# Fitting an antibody Fv to a bacterial DUF4258 protein

The surface this antibody Fv covers on its target, a bacterial DUF4258 domain-containing protein, consists mostly of strands and their connecting loops, with hydrophobic and charged side chains side by side. All structures and binding effects here are computed, not measured, and may be mistaken.

Target sequence: MTVKVHPHARERMRERGASENQVMKTVETGERFPAKFGRSGFRRNFVFDGVWRGKEYKTKQIEVYGVEEAANFIVISVVVKYF

Starting design: VH: EVQLVESGGGLVQPGGSLRLSCAASGFTISAFPTNWVRQAPGKGLEWVGEIIRGFGLATTHYAESVKGRFTISRDDSKNSLYLQMNSLKTEDTAVYYCARFLRFSSFYKDPDLSKDPWGQGTTVTVSS VL: DIVMTQTPLSLSVTPGQPASISCKSSQSLLDPDIGNLLNWVLQKPGQSPQRLIYEVSNRDSGVPDRFSGSGSGTDFTLKISRVEAEDVGVYYCMQREDLRTFGQGTKLEIK

The predicted pose of the binder on its target:
Amino acid sequence: MTVKVHPHARERMRERGASENQVMKTVETGERFPAKFGRSGFRRNFVFDGVWRGKEYKTKQIEVYGVEEAANFIVISVVVKYF
Amino acid sequence: EVQLVESGGGLVQPGGSLRLSCAASGFTISAFPTNWVRQAPGKGLEWVGEIIRGFGLATTHYAESVKGRFTISRDDSKNSLYLQMNSLKTEDTAVYYCARFLRFSSFYKDPDLSKDPWGQGTTVTVSS
Amino acid sequence: DIVMTQTPLSLSVTPGQPASISCKSSQSLLDPDIGNLLNWVLQKPGQSPQRLIYEVSNRDSGVPDRFSGSGSGTDFTLKISRVEAEDVGVYYCMQREDLRTFGQGTKLEIK
């Protein structure tokens, strides 16, 4: 199954500090959980050790939401949390 | 070419059961969201339910008006969608369509992959 | 459940004149990541329904450019710039944000 990113989700990834590589790794190796209406969620932590909006954080957590269609997993939403 | 063909409609008494079939060709039914929609005589379209792929498994959703009485299933080896209708009521009288409703049609460049095909319908009459 | 309300429910148009159909949803259909999930479906007399417009404004293959869709959030419009005899039928909006629901339909007739 091929992972694809919806164009609008790709723009949101940049705004929220999620790279395409991080999103791909979250789908490949993250914790999978069910979401509403047959959507699937994936969650994974990454080492960040950086500054986001003026504050320092050690960890970046990425949640990826998507749908399965036509033998693809289509990423439609990305949530980023900093700790 | 993508195509859907319904069958199994007929006359049934209230409280009875009926199973509708929908054969798909030109696409793999398990890879796409598929739906049942009905139209009572002289009325508008009413969504009945769907079967979709989610969390690696088939997941079904139903309109409130049929929940608990109707069951949607799929047979991947026959590339077919089914609607099992139980405890039928006179208000279930309708033409029943199967249809593929893509979630993101603009995502696909191939015209056949970007279509929402509908079948020609099969008529169910619930009457005493 | 998201309720879809169409106006008018019936429309009688002189050939060559424009037509406009409104569709309002009880909840926003706008997803900030993927856009509005609203389609238009046409059922011509004696035929199965067929999709006309997907994702608000994209015409399906073979749909004439006199058809256009617009709107966002809760308010959507289908316009026909010049109605022709072949355009008769019942037009439905369908939301795809939360399950599926159709509007009541708008019957278009030639007068």

Numbering runs sequentially along each chain, without an antibody numbering scheme. Binder residues are marked VH or VL. Each variant makes one swap in the working design, the best design up to that point, and is compared with it.

## CDR-L3 and CDR-H3

What does VL L99G do, removing a CDR-L3 leucine that has no lasting contact with the target? Predicted binding stays about the same. Glycine makes no lasting contact either, so there seems to be little at stake here for the interface. The working design keeps leucine.

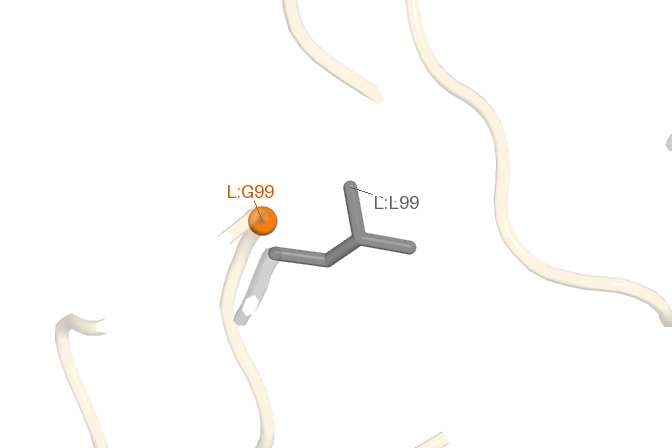
VL L99G, with the old side chain in gray and the new residue in orange; target residues, blue in these close-ups, are too distant to be drawn here. Each close-up shows one of several predicted models, with close polar atoms joined by dashes; some don't hold up in repeat predictions, and the text doesn't count them.

How does VH F104L fare in CDR-H3, where phenylalanine rests against target H6, V67 and I76? It is predicted to boost binding greatly, and this variant becomes the working design.

Leucine leaves target H6, lies against V67, I74 and I76, and hydrogen-bonds to E69 through its backbone. Elsewhere, new hydrogen bonds join the VH F55 backbone to target E68 and VH R103 to the backbone of target F37, while VH Y108 reaches target I74. The smaller, branched side chain probably fits this aliphatic patch better than a flat ring, letting the surrounding loops settle.

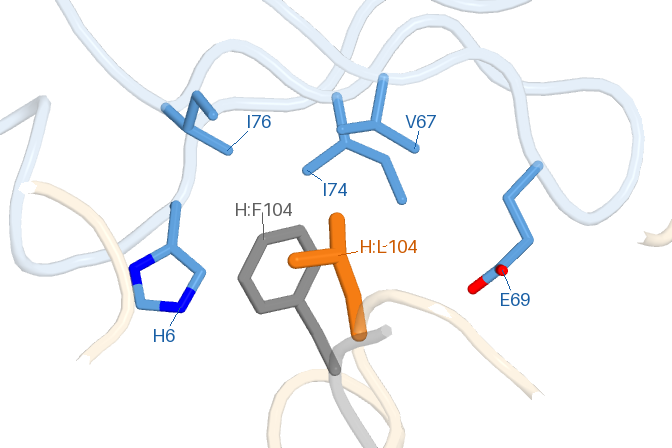
VH F104L with target H6, V67, E69, I74 and I76.

Does VH L102I matter, at a nearby leucine that leans on target E69? The swap is predicted to leave binding essentially unchanged, and leucine stays. Isoleucine touches the same glutamate, which suggests that this contact is indifferent to where the side chain branches.

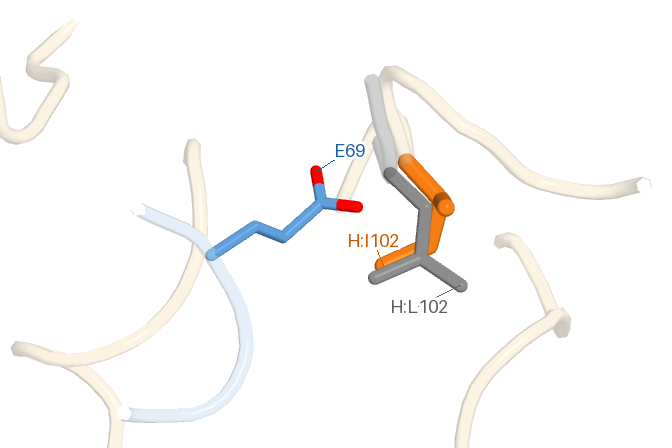
VH L102I beside target E69.

What happens when VH L104W puts tryptophan where leucine meets target V67, I74 and I76 and bonds to E69? This is predicted to diminish binding sharply, so leucine is retained. The modelled complex is too uncertain for new contacts to be read. A plausible explanation is that the double ring is too bulky for a site where leucine already outranks phenylalanine.

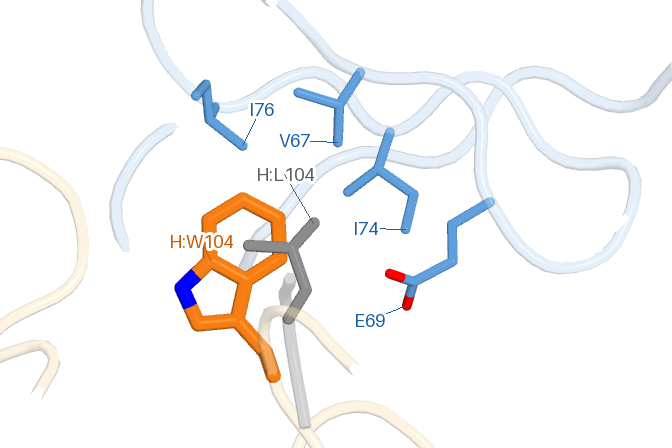
VH L104W with target V67, E69, I74 and I76.

## CDR-H2 and the strand-facing side of CDR-H3

What comes of VH G54Q, which adds a side chain in CDR-H2 where glycine only grazes target G38, S40 and E68? The swap is predicted to boost binding and joins the working design.

Glutamine hydrogen-bonds to the backbone of target R39. Contacts also appear between VH A31 and target A71, VL D33 and target H8, and VL E97 and target F37. The likely benefit is an amide on a side chain long enough to reach a polar backbone group that glycine cannot engage.

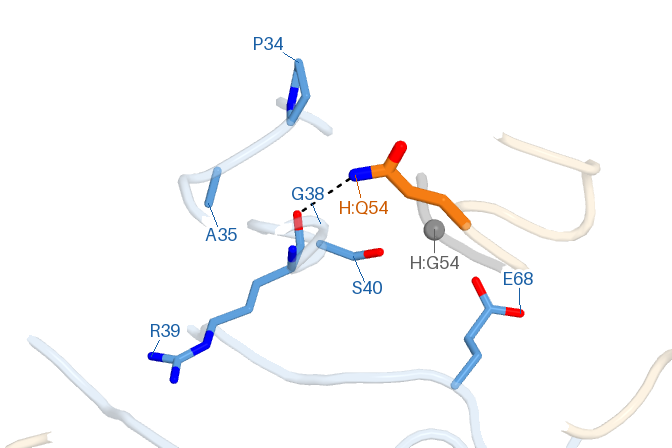
VH G54Q with target P34, A35, G38, R39, S40 and E68.

How does the interface respond to VH F107D, at a CDR-H3 ring spanning target K4, H6, P7 and I74? Aspartate is predicted to diminish binding and is not carried forward.

It finds no stable partner, although target K4 might seem to offer an opposite charge. The backbone bond from VH L104 to target E69 disappears, as do the contacts of VH A31 with target A71 and VL D33 with target H8. A short, charged group probably cannot replace the ring's broad nonpolar surface.

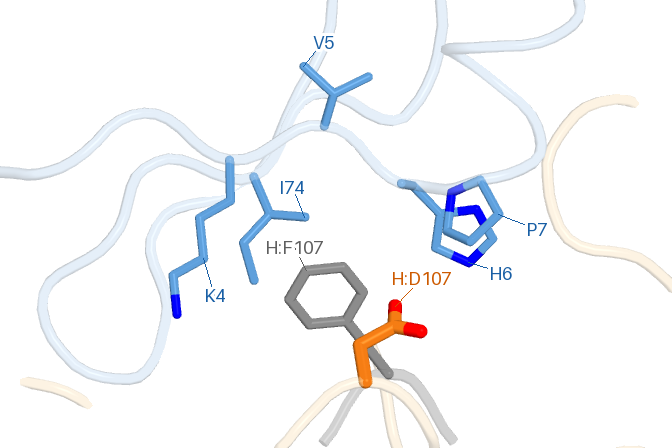
VH F107D with target K4, V5, H6, P7 and I74.

And VH L104K, which brings a positive charge to leucine's place against target V67, I74 and I76? This variant is predicted to diminish binding severely, and leucine remains.

Lysine merely brushes target H6, giving up the hydrophobic patch and the backbone bond to E69. VH F107 gains target I76 but loses K4 and P7, and VH A31 loses target A71. Burying a charge among nonpolar groups is costly, which probably keeps lysine out of the patch.

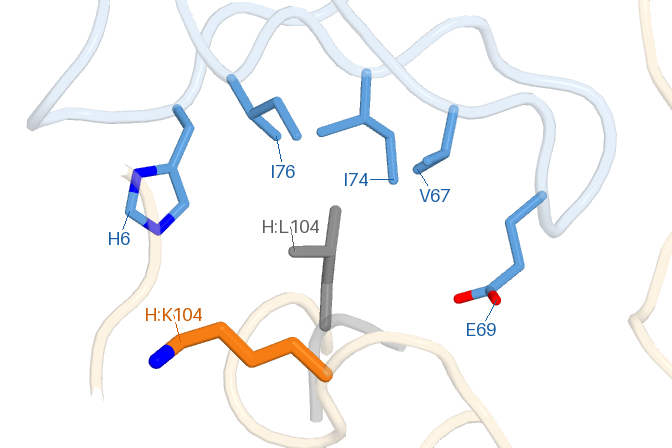
VH L104K with target H6, V67, E69, I74 and I76.

What if VH F107L replaces the ring over target K4, H6, P7 and I74 with a smaller hydrophobic group? That is predicted to diminish binding, so the working design keeps phenylalanine. Leucine holds target H6 and I74 but misses K4 and P7, and VH Y108 loses target I74. Taken with the aspartate result, this suggests that the position needs breadth as well as hydrophobicity.

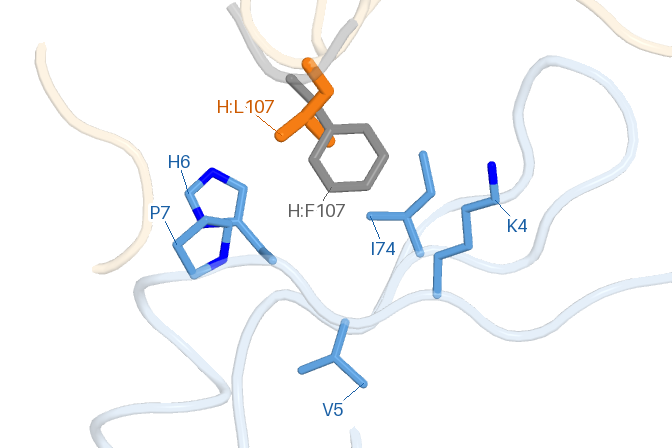
VH F107L with target K4, V5, H6, P7 and I74.

## CDR-H1 and CDR-H2 around target E68 and A70

What does VH F32Y change, adding a hydroxyl to the CDR-H1 ring that touches target A70? Predicted binding hardly moves, and the swap is set aside. Tyrosine still touches target A70, though VH Y108 loses target I74. The ring common to both residues presumably supplies the contact, with no evident role for the hydroxyl.

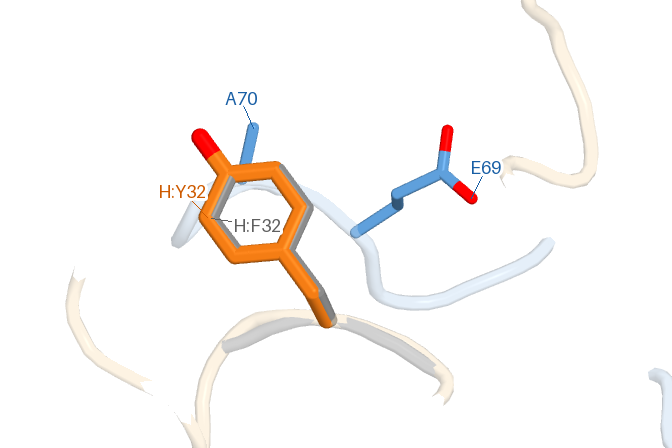
VH F32Y near target E69 and A70.

What follows from VH R53N, at a CDR-H2 arginine that lies against target E68 and forms a salt bridge with it? Binding is predicted to stay about level, and arginine is kept. Asparagine remains against target E68 without the bridge, and VL D33 loses target H8. The charge pair may contribute little overall, as often happens when water competes for both partners.

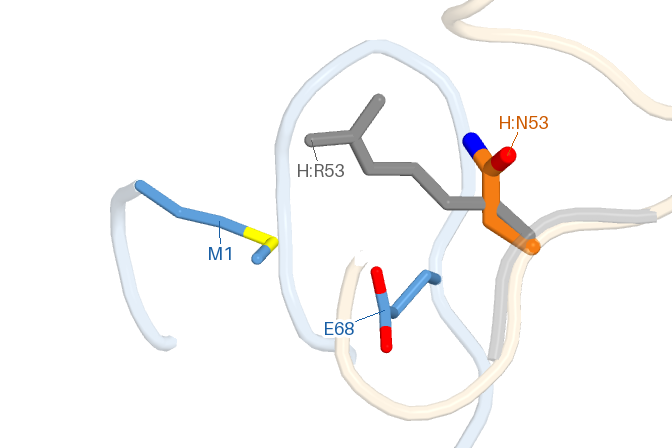
VH R53N with target M1 and E68.

How does VH A31E play out in CDR-H1, where alanine touches target A70 and A71 and shares a backbone-to-backbone hydrogen bond with A70? No real change in binding is predicted, so alanine stays. Glutamate preserves all of these contacts, probably because they depend little on the far end of the side chain.

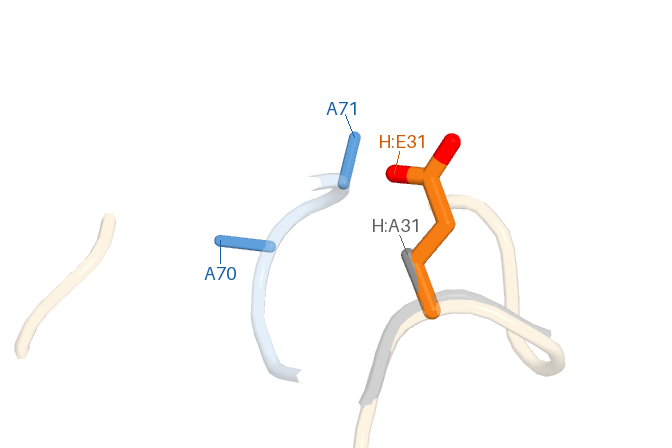
VH A31E beside target A70 and A71.

What about VH F55A, trimming a CDR-H2 phenylalanine that touches target R32, F33, P34, S40 and F42 and bonds through its backbone to E68? Alanine is predicted to boost binding, and it enters the working design.

It still touches target R32, F33 and P34, and its backbone now bonds to R32 and S40 as well as E68. Neighboring VH Q54 gains contact with target P34 and G38 and a hydrogen bond to the A35 backbone. Farther away, VH A31, VL D33 and VL E97 lose target A71, H8 and F37, respectively. Removing the ring seems to let CDR-H2 sit more snugly, trading bulk for hydrogen bonds.

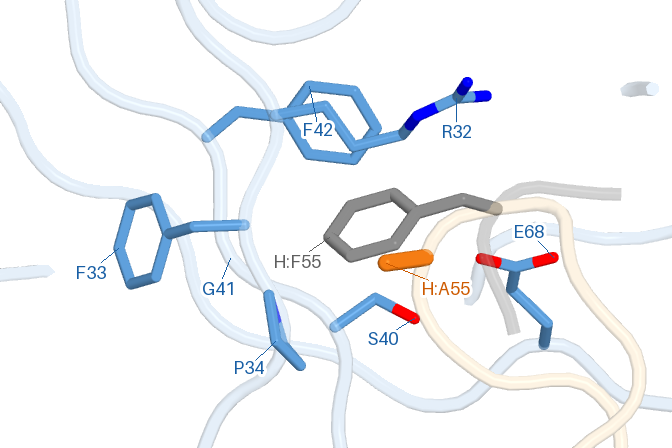
VH F55A with target R32, F33, P34, S40, F42 and E68.

## Across the three VH loops

With CDR-H2 altered, how does VH F107L now fare at the ring covering target K4, H6, P7 and I74? Once again it is predicted to diminish binding, and phenylalanine stays. Leucine reaches only target H6 and I74, so the preference for a broad ring appears to hold in both settings.

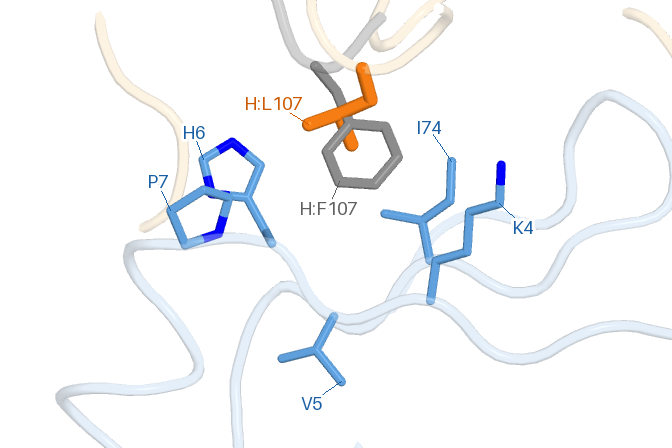
VH F107L beside target K4, V5, H6, P7 and I74.

What is the effect of VH A31D, placing a short acid where alanine now touches target A70 and bonds to its backbone? Predicted binding is much the same, and the working design is unchanged. Aspartate keeps those interactions and adds contact with target A71, which apparently counts for little.

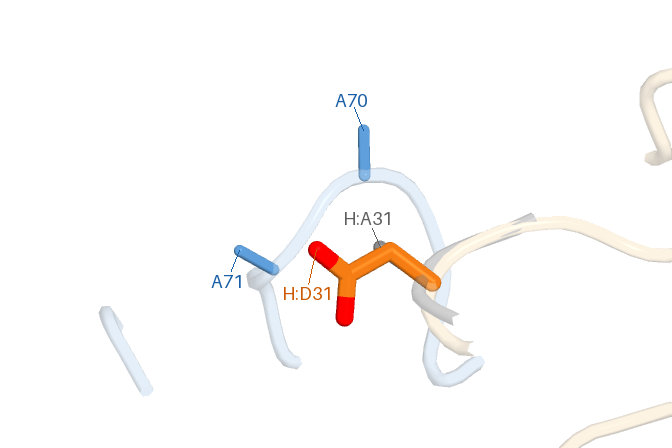
VH A31D beside target A70 and A71.

Where does VH Y108W lead, enlarging a CDR-H3 tyrosine that hydrogen-bonds to target E69 and lies against E69, A70 and I74? It is predicted to leave binding about where it is, so tyrosine remains.

Tryptophan keeps these interactions and adds target N72, while VH A31 gains target A71 and VH R103 settles against target G38. Both residues offer a ring and a hydrogen-bond donor, which may be all the site needs. The contacts do not explain why the extra coverage brings no gain.

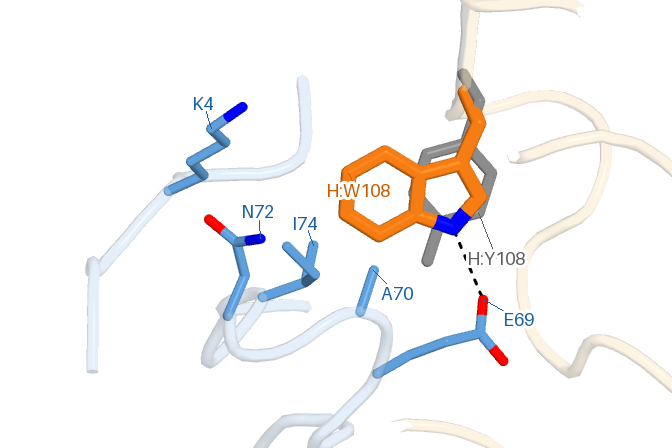
VH Y108W with target K4, E69, A70, N72 and I74.

How does VH Q54L compare, given that glutamine touches target P34 and G38 and bonds to the backbones of A35 and R39? The swap is predicted to diminish binding, and glutamine is kept. Leucine touches target P34, G38 and R39, but its side chain cannot form hydrogen bonds, and VH I52 loses target G38. Since glutamine outranks both glycine and leucine, its amide probably matters more than simply filling the space.

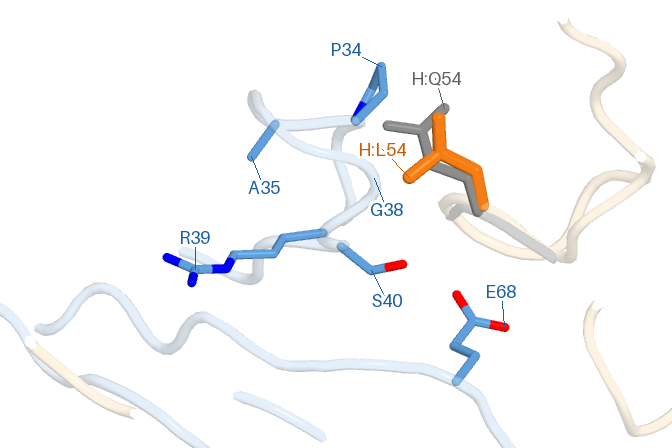
VH Q54L with target P34, A35, G38, R39, S40 and E68.

What does VH A31K do, putting a positive charge at the alanine that touches and bonds to target A70? Binding is predicted to hold roughly steady, and alanine stays. Lysine keeps the backbone bond and touches target A70 and A71. With either charge tolerated, this position seems to work mainly through its backbone.

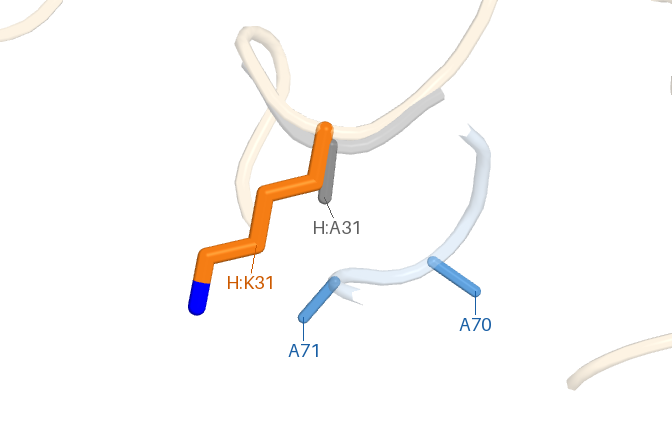
VH A31K beside target A70 and A71.

## The whole interface

The best design of the series carries VH G54Q/F55A/F104L, with VL unchanged. Together these swaps are predicted to boost binding greatly over the starting design, and the interface is modelled with confidence.

Final design: VH: EVQLVESGGGLVQPGGSLRLSCAASGFTISAFPTNWVRQAPGKGLEWVGEIIRQAGLATTHYAESVKGRFTISRDDSKNSLYLQMNSLKTEDTAVYYCARFLRLSSFYKDPDLSKDPWGQGTTVTVSS VL: DIVMTQTPLSLSVTPGQPASISCKSSQSLLDPDIGNLLNWVLQKPGQSPQRLIYEVSNRDSGVPDRFSGSGSGTDFTLKISRVEAEDVGVYYCMQREDLRTFGQGTKLEIK

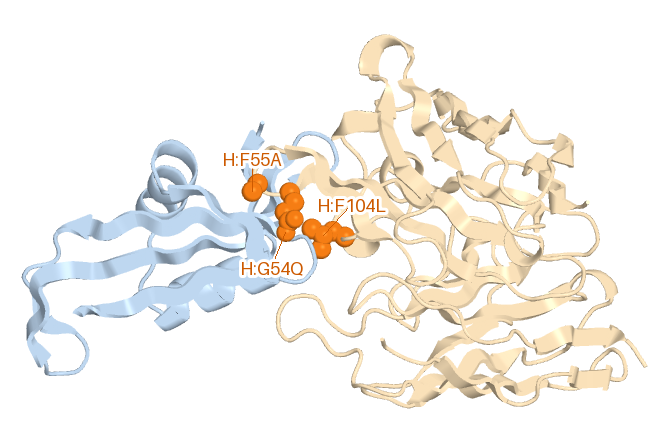
The final complex, with the target in pale blue, the binder in pale orange and the side chains that differ from the start as orange spheres.

The predictions favor a binder that grips this target through CDR-H3 and CDR-H2. In CDR-H3, they favor a medium-sized aliphatic side chain, VH L104, against target V67, I74 and I76, and a broad ring, VH F107, across target K4, H6, P7 and I74. In CDR-H2, they favor an amide, VH Q54, that reaches the backbones of target A35 and R39, next to a small residue, VH A55, whose backbone bonds to target R32, S40 and E68.

The swaps tried at VH 31, 32, 53, 102 and 108 and at VL 99 make little predicted difference, even when they add contacts or remove a salt bridge. The choices to avoid, by these predictions, are an aromatic ring or lysine at VH 104, aspartate or leucine at VH 107, glycine or leucine at VH 54, and a bulky phenylalanine at VH 55.